# Mutational analysis of a minibinder against a bacterial PAS fold-4 domain-containing protein

The target was a bacterial PAS fold-4 domain-containing protein.

Target sequence: MSFSKEIQVILARQLASCLAMPILMADIEGTLVFYNEPAEAILNQRFEETGEMPATEWVNLFAIADEERNLIPPDERPMSLALTKRQPVSRTVWIRTGADTGRHVSITAFPLIGQAGKFLGAMMIFWEI

Starting binder: NPLEIMTEEEVIAEAERLGRYVVSHMPPGASPERRRRVARIVARTHLLIYRAEDAEKEAIRAQ

Predicted complex (target, then binder):
Amino acid sequence: MSFSKEIQVILARQLASCLAMPILMADIEGTLVFYNEPAEAILNQRFEETGEMPATEWVNLFAIADEERNLIPPDERPMSLALTKRQPVSRTVWIRTGADTGRHVSITAFPLIGQAGKFLGAMMIFWEI
Amino acid sequence: NPLEIMTEEEVIAEAERLGRYVVSHMPPGASPERRRRVARIVARTHLLIYRAEDAEKEAIRAQ
């Protein structure tokens, strides 16, 4: 329900403000429902301008690559794996937002799970290396 | 599924394990104090989300 989704987003924003680290949150459908100011700097996007983005949109705004610079398919990205496998996933990648060489980051994505194992979505925290 | 039906103690332990998991993948330059803060906040937020859904369900049932 929209009520449950709203509470989860509010709490995720509280986490983001406390940590001052790049953070993204996605719902069960993979829609990016929130990302904070530190994440905007790495993604070269502003949440105020984009708002929520379906997975098909935001995976096209960024290309991510492994340590050998091979592109990582959308369904193998850390956020996608956390959503499909419902397990924490961590990986070091390059994030590119256009023609530049990109940002080297460590990504940790994890599922958000409520009572009775109800799947609520996933969160991603990342650090530039 | 480790979070499906859990006692309060088990939920706390799972949240703390998640906090440690996140910290174990931080870059090596983070201070011990920053690592402890990250672990604590990740665990607390996980618990708050878990408990918020419970409180929401309880409020709906009471209506």

All structures and effects on binding described here are a model's predictions, and none was measured experimentally.

## 1. M6F+R37L+Y50F

In the starting binder, loop residue M6 had no stable target contact. On helix 2, R37 hydrogen-bonded to the backbone of target C18, and Y50 lay against target G114 and Q115.

Predicted affinity increased sharply, and this variant became the reference. In a shifted pose, F6 met target Q115, L37 met target M21, and F50 kept the tyrosine's partners. Added nonpolar contact probably helped, although no mutation was tested alone.

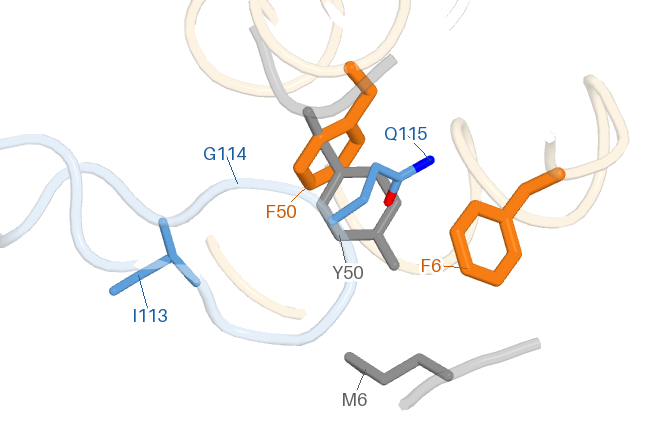
Y50F and M6F near target I113, G114 and Q115, with old side chains in gray, new ones in orange and target residues in blue. Only one of the repeated predictions is pictured each time, with dashes for its possible hydrogen bonds; the text follows the consensus of the predictions, so the two can differ.

## 2. V22D+R44K+K57E

Binder V22, on helix 1, contacted target P88 and F110. On helix 2, R44 grazed target Q14 and C18, and K57 grazed target Q115.

The variant scored below the reference. The binder moved, and none of the new residues held a stable contact. Aspartate probably suited the nonpolar P88/F110 patch poorly, though the other mutations may have contributed.

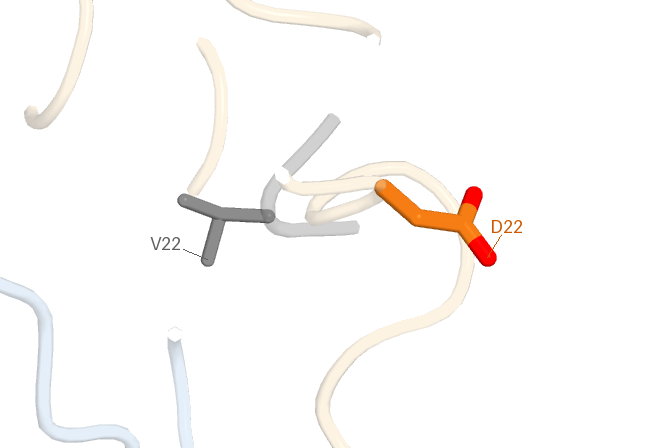
V22D, with the old binder overlaid on the new pose and no target residue close enough to draw.

## 3. Y21A+M26R+E56I

Binder Y21, on helix 1, rested on target P88, and loop residue M26 lightly touched target S90, T108 and W127. E56, on helix 2, sat near the like-charged target E6.

The combination was predicted to destabilize the complex strongly. I56 reached target I7, but A21 only skimmed P88 and R26 had no lasting partner. The pose changed, separating binder V22 from target F110 and binder H46 from target L112. These losses apparently outweighed any relief of charge repulsion.

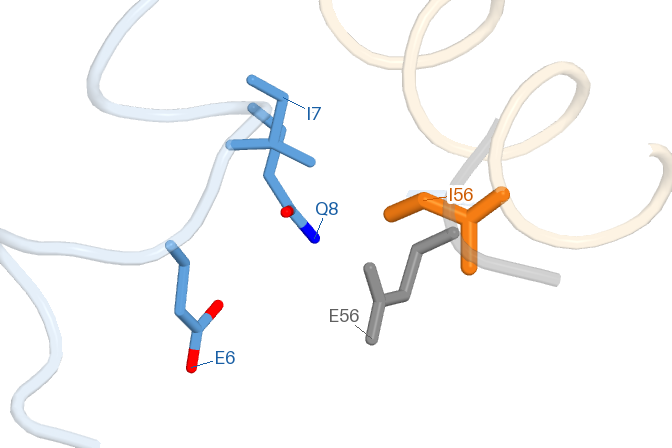
E56I beside target E6, I7 and Q8.

## 4. V22L+T45M+F50Q

Binder V22 contacted target P88 and F110, while on helix 2, T45 touched target M123 and F50 covered target G114 and Q115.

This variant was far inferior by the score, and the model could not place it reliably. Crowding at positions 22 and 45 or loss of the aromatic ring could be responsible, but no contacts were available to decide.

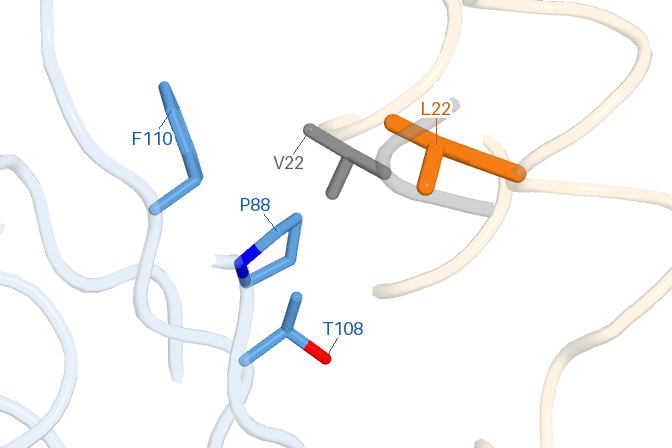
V22L near target P88, T108 and F110, with the variant overlaid on the earlier design's pose.

## 5. R34Y

Binder R34, on helix 2, lay against target W127.

Predicted affinity decreased. Y34 contacted target A20 and W127 and hydrogen-bonded to both, through the backbone for A20. However, the binder shifted, parting its L37 from target M21 and its I41 from target I125. The rigid ring may have gained its contacts at its neighbors' expense.

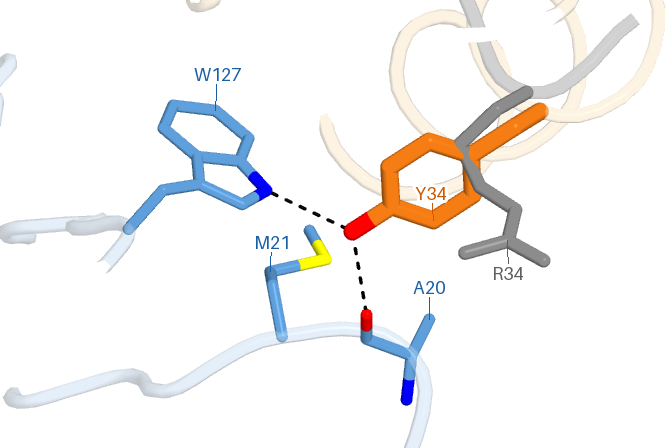
R34Y with target A20, M21 and W127, the old binder overlaid on the new pose.

## 6. F6W

In the reference, binder loop residue F6 rested against target Q115.

Tryptophan was predicted to be very harmful. W6 instead contacted target I113, A116 and G117 and formed a backbone hydrogen bond with A116. The pose moved, and binder R34 and L37 lost target W127 and M21, respectively. Accommodating the larger ring plausibly disturbed this other part of the interface.

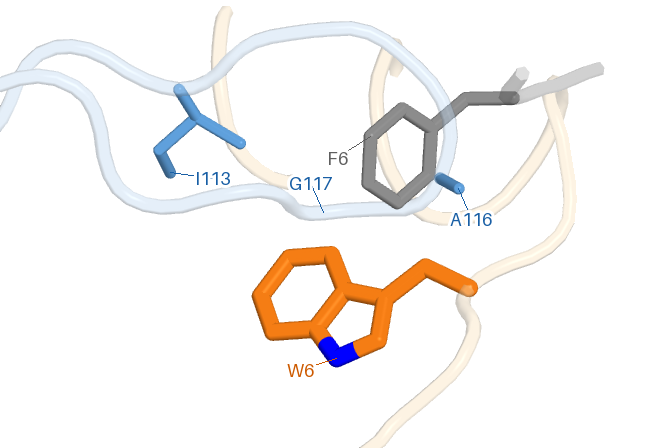
F6W with target I113, A116 and G117, the old binder overlaid on the new pose.

## 7. R34W+V38Y+R44L

On binder helix 2, R34 and V38 both contacted target W127, while R44 brushed target Q14 and C18.

The variant scored far below the reference. W34 stayed on W127, Y38 reached target T108, F110 and I125, and L44 met target L15. Binder T45 lost target M123 but gained target L11. The added bulk may have fitted poorly, though the contacts did not explain so large a decline.

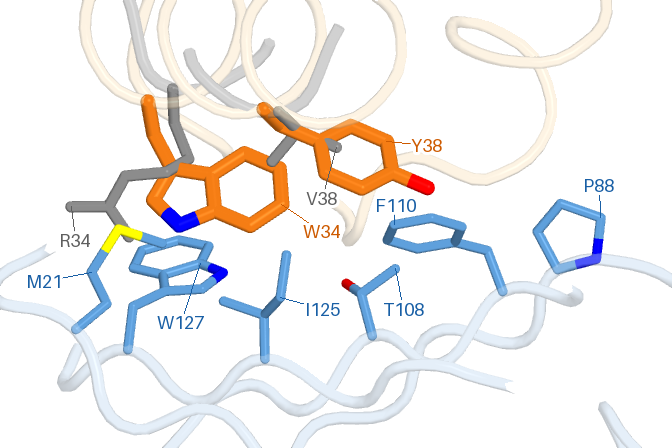
V38Y and R34W with target M21, T108, F110, I125 and W127.

## 8. V42I+F50Y+A52V

Along binder helix 2, V42 contacted target F110, F50 lay on target G114 and Q115, and A52 lightly touched target I7 and I10.

Predicted affinity fell steeply, and no dependable binding pose emerged. Each side chain grew slightly, suggesting little spare room. The starting binder had accommodated Y50, however, so tyrosine alone was not an established cause.

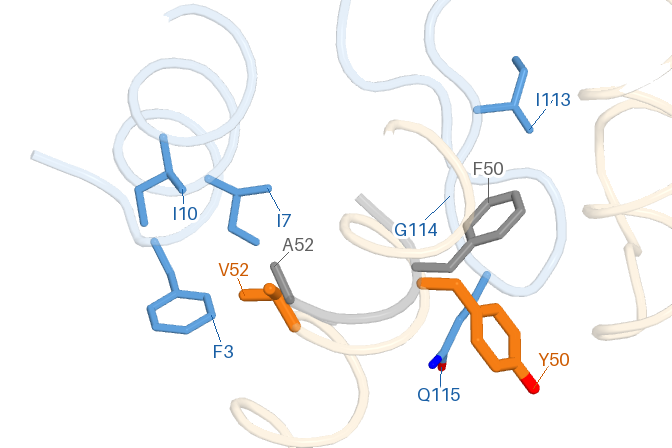
F50Y and A52V near target I7, I10, G114 and Q115.

## 9. F6L

This mutation replaced the binder's F6 ring, which contacted target Q115, with a branched aliphatic side chain.

Leucine was predicted to destabilize the complex greatly. L6 touched target A116 instead, and binder R34 and V38 lost target W127. Together with F6W, this suggested that phenylalanine's particular size and flat shape mattered more than hydrophobicity alone.

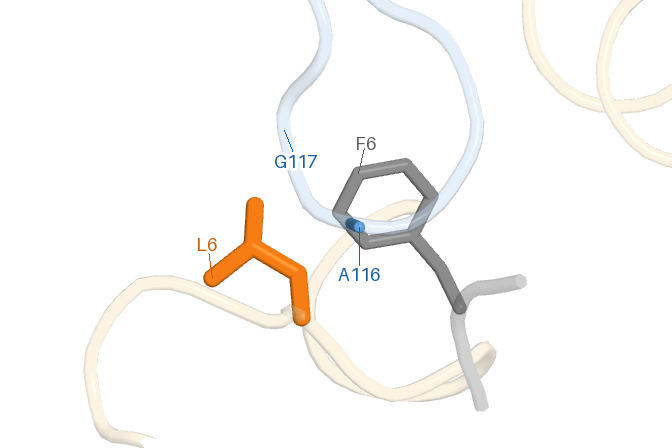
F6L with target A116 and G117, the old binder overlaid on the new pose.

## 10. V11I+L37I+D54E

Binder V11, on helix 1, and D54, on helix 2, each grazed target Q115. Binder L37 rested on target M21.

The result was inferior by the score. E54 hydrogen-bonded to Q115 and I11 still grazed it, but I37 only skimmed target A20 and M21. In the altered pose, binder F6 lost Q115 and binder R34 lost target W127. Isoleucine's branching near the backbone may have suited position 37 less well.

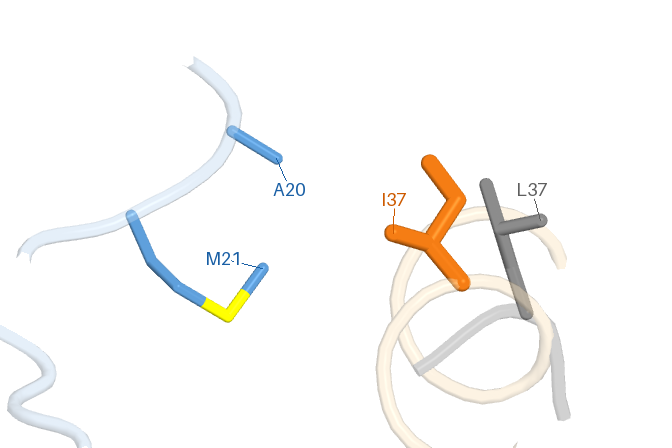
L37I with target A20 and M21, the old binder overlaid on the new pose.

## 11. H46Y+L48R+F50Y

On binder helix 2, H46 contacted target F110, L112 and I113 and hydrogen-bonded to the I113 backbone. L48 touched target L11 and Q14, and F50 covered target G114 and Q115.

These mutations were predicted to be severely harmful, and the binder's placement became uncertain. Plausible causes included disrupting the histidine's hydrogen bond and bringing a charge against target L11, but neither was isolated.

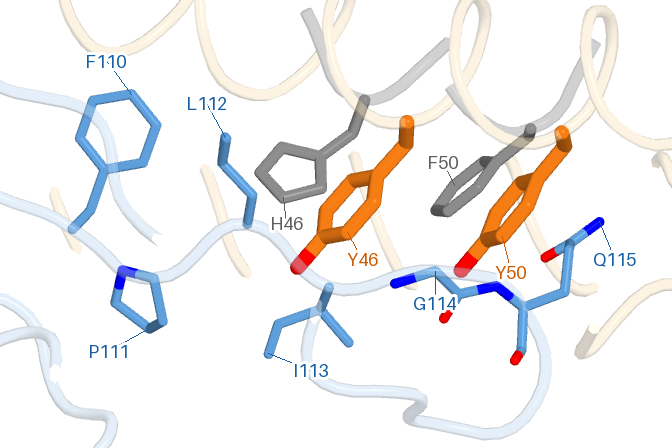
H46Y and F50Y along target F110 to Q115, with the variant overlaid on the earlier design's pose.

## 12. R34M

Binder R34, which contacted target W127, was replaced by an uncharged, flexible residue.

Predicted affinity increased, and R34M was carried into the new reference. M34 kept W127 and added target M21, with no contacts lost elsewhere. Unlike tyrosine, methionine could probably adapt to these nonpolar side chains without displacing the binder.

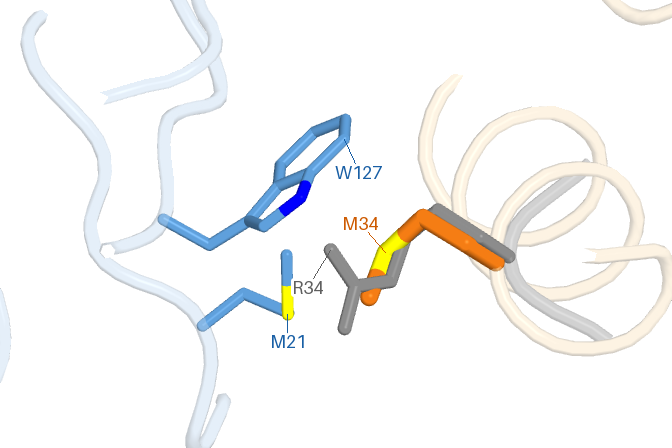
R34M with target M21 and W127.

## 13. Y21E

On helix 1, the ring of binder Y21 lay against target P88.

Glutamate was predicted to be harmless, scoring about level with the reference, which was retained. E21 also contacted P88, presumably through its methylene groups, so an aromatic ring appeared unnecessary here.

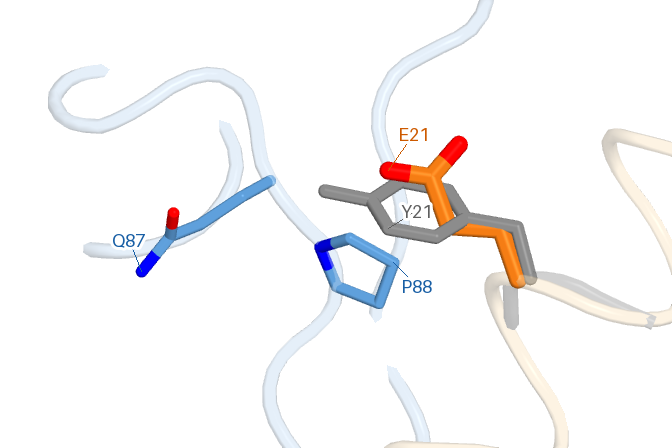
Y21E beside target Q87 and P88.

## 14. E53R

Binder E53, on helix 2, contacted target G114 and Q115 and hydrogen-bonded to the Q115 backbone.

The charge reversal scored far below the reference. R53 lost these interactions and sat near the positively charged target K118, while binder I41 lost target M21. Repulsion and the missing hydrogen bond were the likely causes.

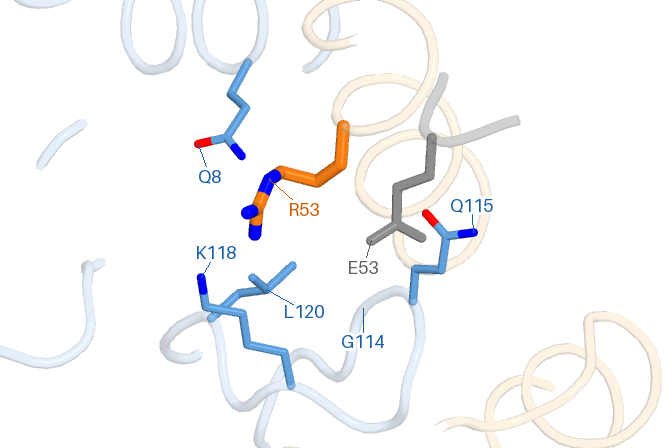
E53R with target G114, Q115 and K118.

## 15. V11A+V38A+I49V

Binder V11 grazed target Q115. On helix 2, V38 contacted target W127, and I49 contacted target L112 and L120.

Shortening all three was predicted to destabilize the complex substantially. A11 had no stable contact, A38 switched to target M21, and V49 kept its partners. The pose shifted, pulling binder F6 off Q115 and binder V22 off target P88 and F110. The smaller residues may have left the interface underfilled.

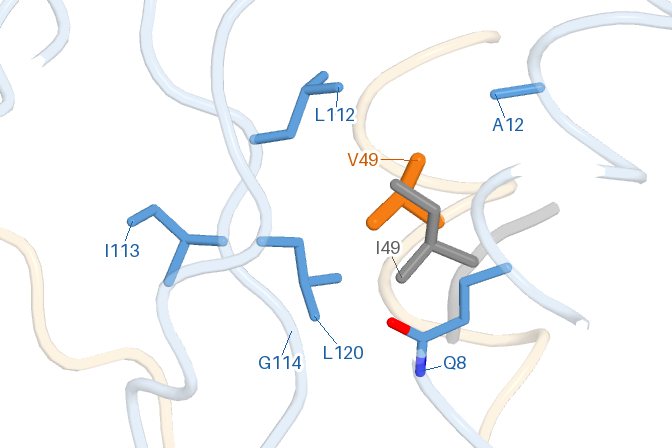
I49V with target L112, I113, G114 and L120.

## 16. Y21E+P27L+D54N

Binder Y21 rested on target P88, loop residue P27 just reached target S90, and D54 hydrogen-bonded to target Q115.

The variant was superior by the score and became the reference, carrying all three mutations forward. L27 lay against target S90 and R91, N54 kept the hydrogen bond, and E21 only brushed P88. Because Y21E alone had been neutral, leucine's longer reach was a plausible source of the gain, although D54N could have contributed.

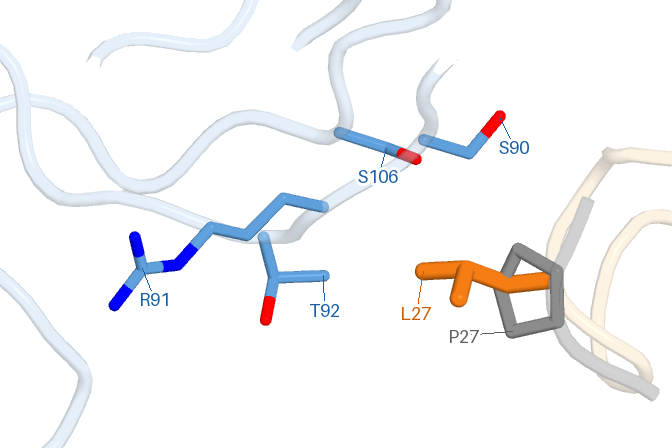
P27L with target S90, R91, T92 and S106.

## 17. M26Y+M34W+L37V

Binder loop residue M26 contacted target W127, M34 contacted target M21 and W127, and L37 contacted target M21.

Predicted affinity decreased. Y26 moved to target P88, W34 added target I125, and V37 stayed on M21. Meanwhile, binder V22 lost target F110, and binder H25 lost P88 and its backbone hydrogen bond to target S90. The bulkier rings may have unsettled helix 1.

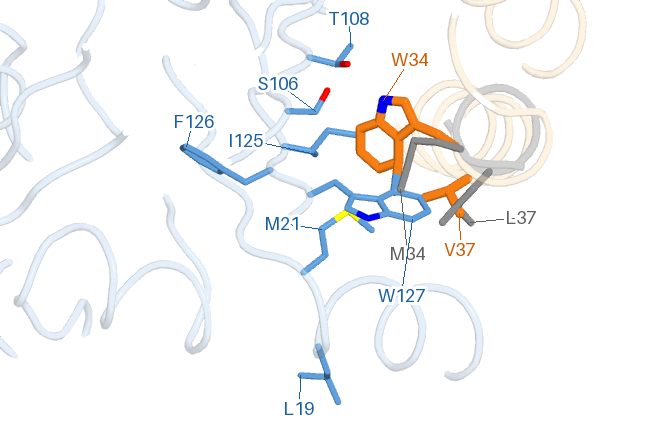
M34W and L37V with target L19, M21, I125 and W127.

## 18. V11L+V22A+L48F

Binder V11 lightly touched target Q115, V22 contacted target P88 and F110, and L48 contacted target L11 and Q14.

Predicted affinity was essentially unchanged, and the reference was kept. Binder L11 settled against Q115, and F48 contacted target L11, A12 and L15. However, A22 retained only P88, and binder I49 lost target L11 and L112. Gains and losses probably offset each other.

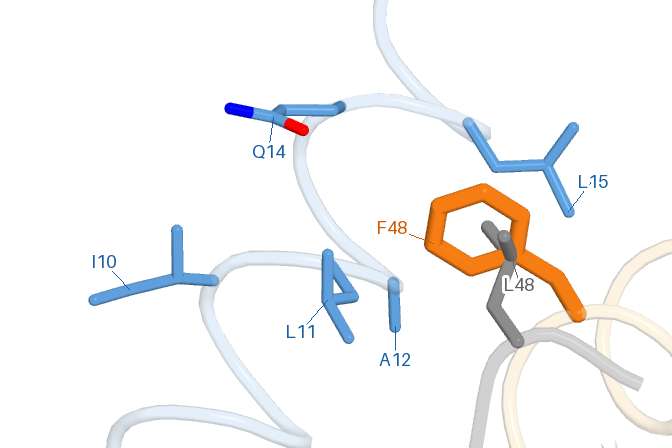
L48F with target L11, A12, Q14 and L15.

## Final design and target preferences

The best design was variant 16, carrying M6F+Y21E+P27L+R34M+R37L+Y50F+D54N. It scored far above the starting binder, and its interface was predicted with confidence.

Final binder: NPLEIFTEEEVIAEAERLGREVVSHMLPGASPEMRRLVARIVARTHLLIFRAENAEKEAIRAQ

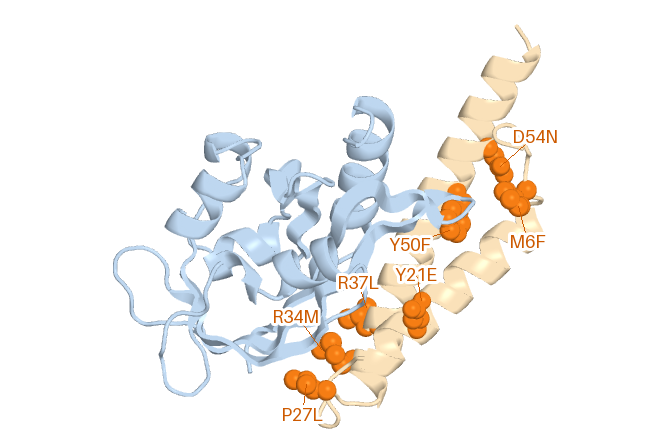
The final complex, with the target in pale blue, the binder in pale orange and side chains that differ from the start as orange spheres.

The predictions favored a largely nonpolar interface carried by binder helix 2. Flexible M34 and aliphatic L37, V38 and I41 covered the target patch formed by L19, M21, I125 and W127. Compact V42, T45 and A52 met target F110, M123 and I7, respectively, while hydrophobic L48 and I49 shared target L11. Outside this helix, binder V22 and H25 lay on target P88, and L27 reached target S90 and R91.

Around target I113 to Q115, the model favored phenylalanine at binder positions 6 and 50, with hydrogen bonds from binder H46, E53 and N54. Binder position 21 tolerated either tyrosine or glutamate.

The predictions argued against leucine or tryptophan at binder position 6, tyrosine at 34, and arginine at 53, near target K118. Combined mutations also cautioned, less conclusively, against charges on nonpolar patches and resizing several closely fitted residues at once. New local contacts often failed to raise predicted affinity when the rest of the binder shifted.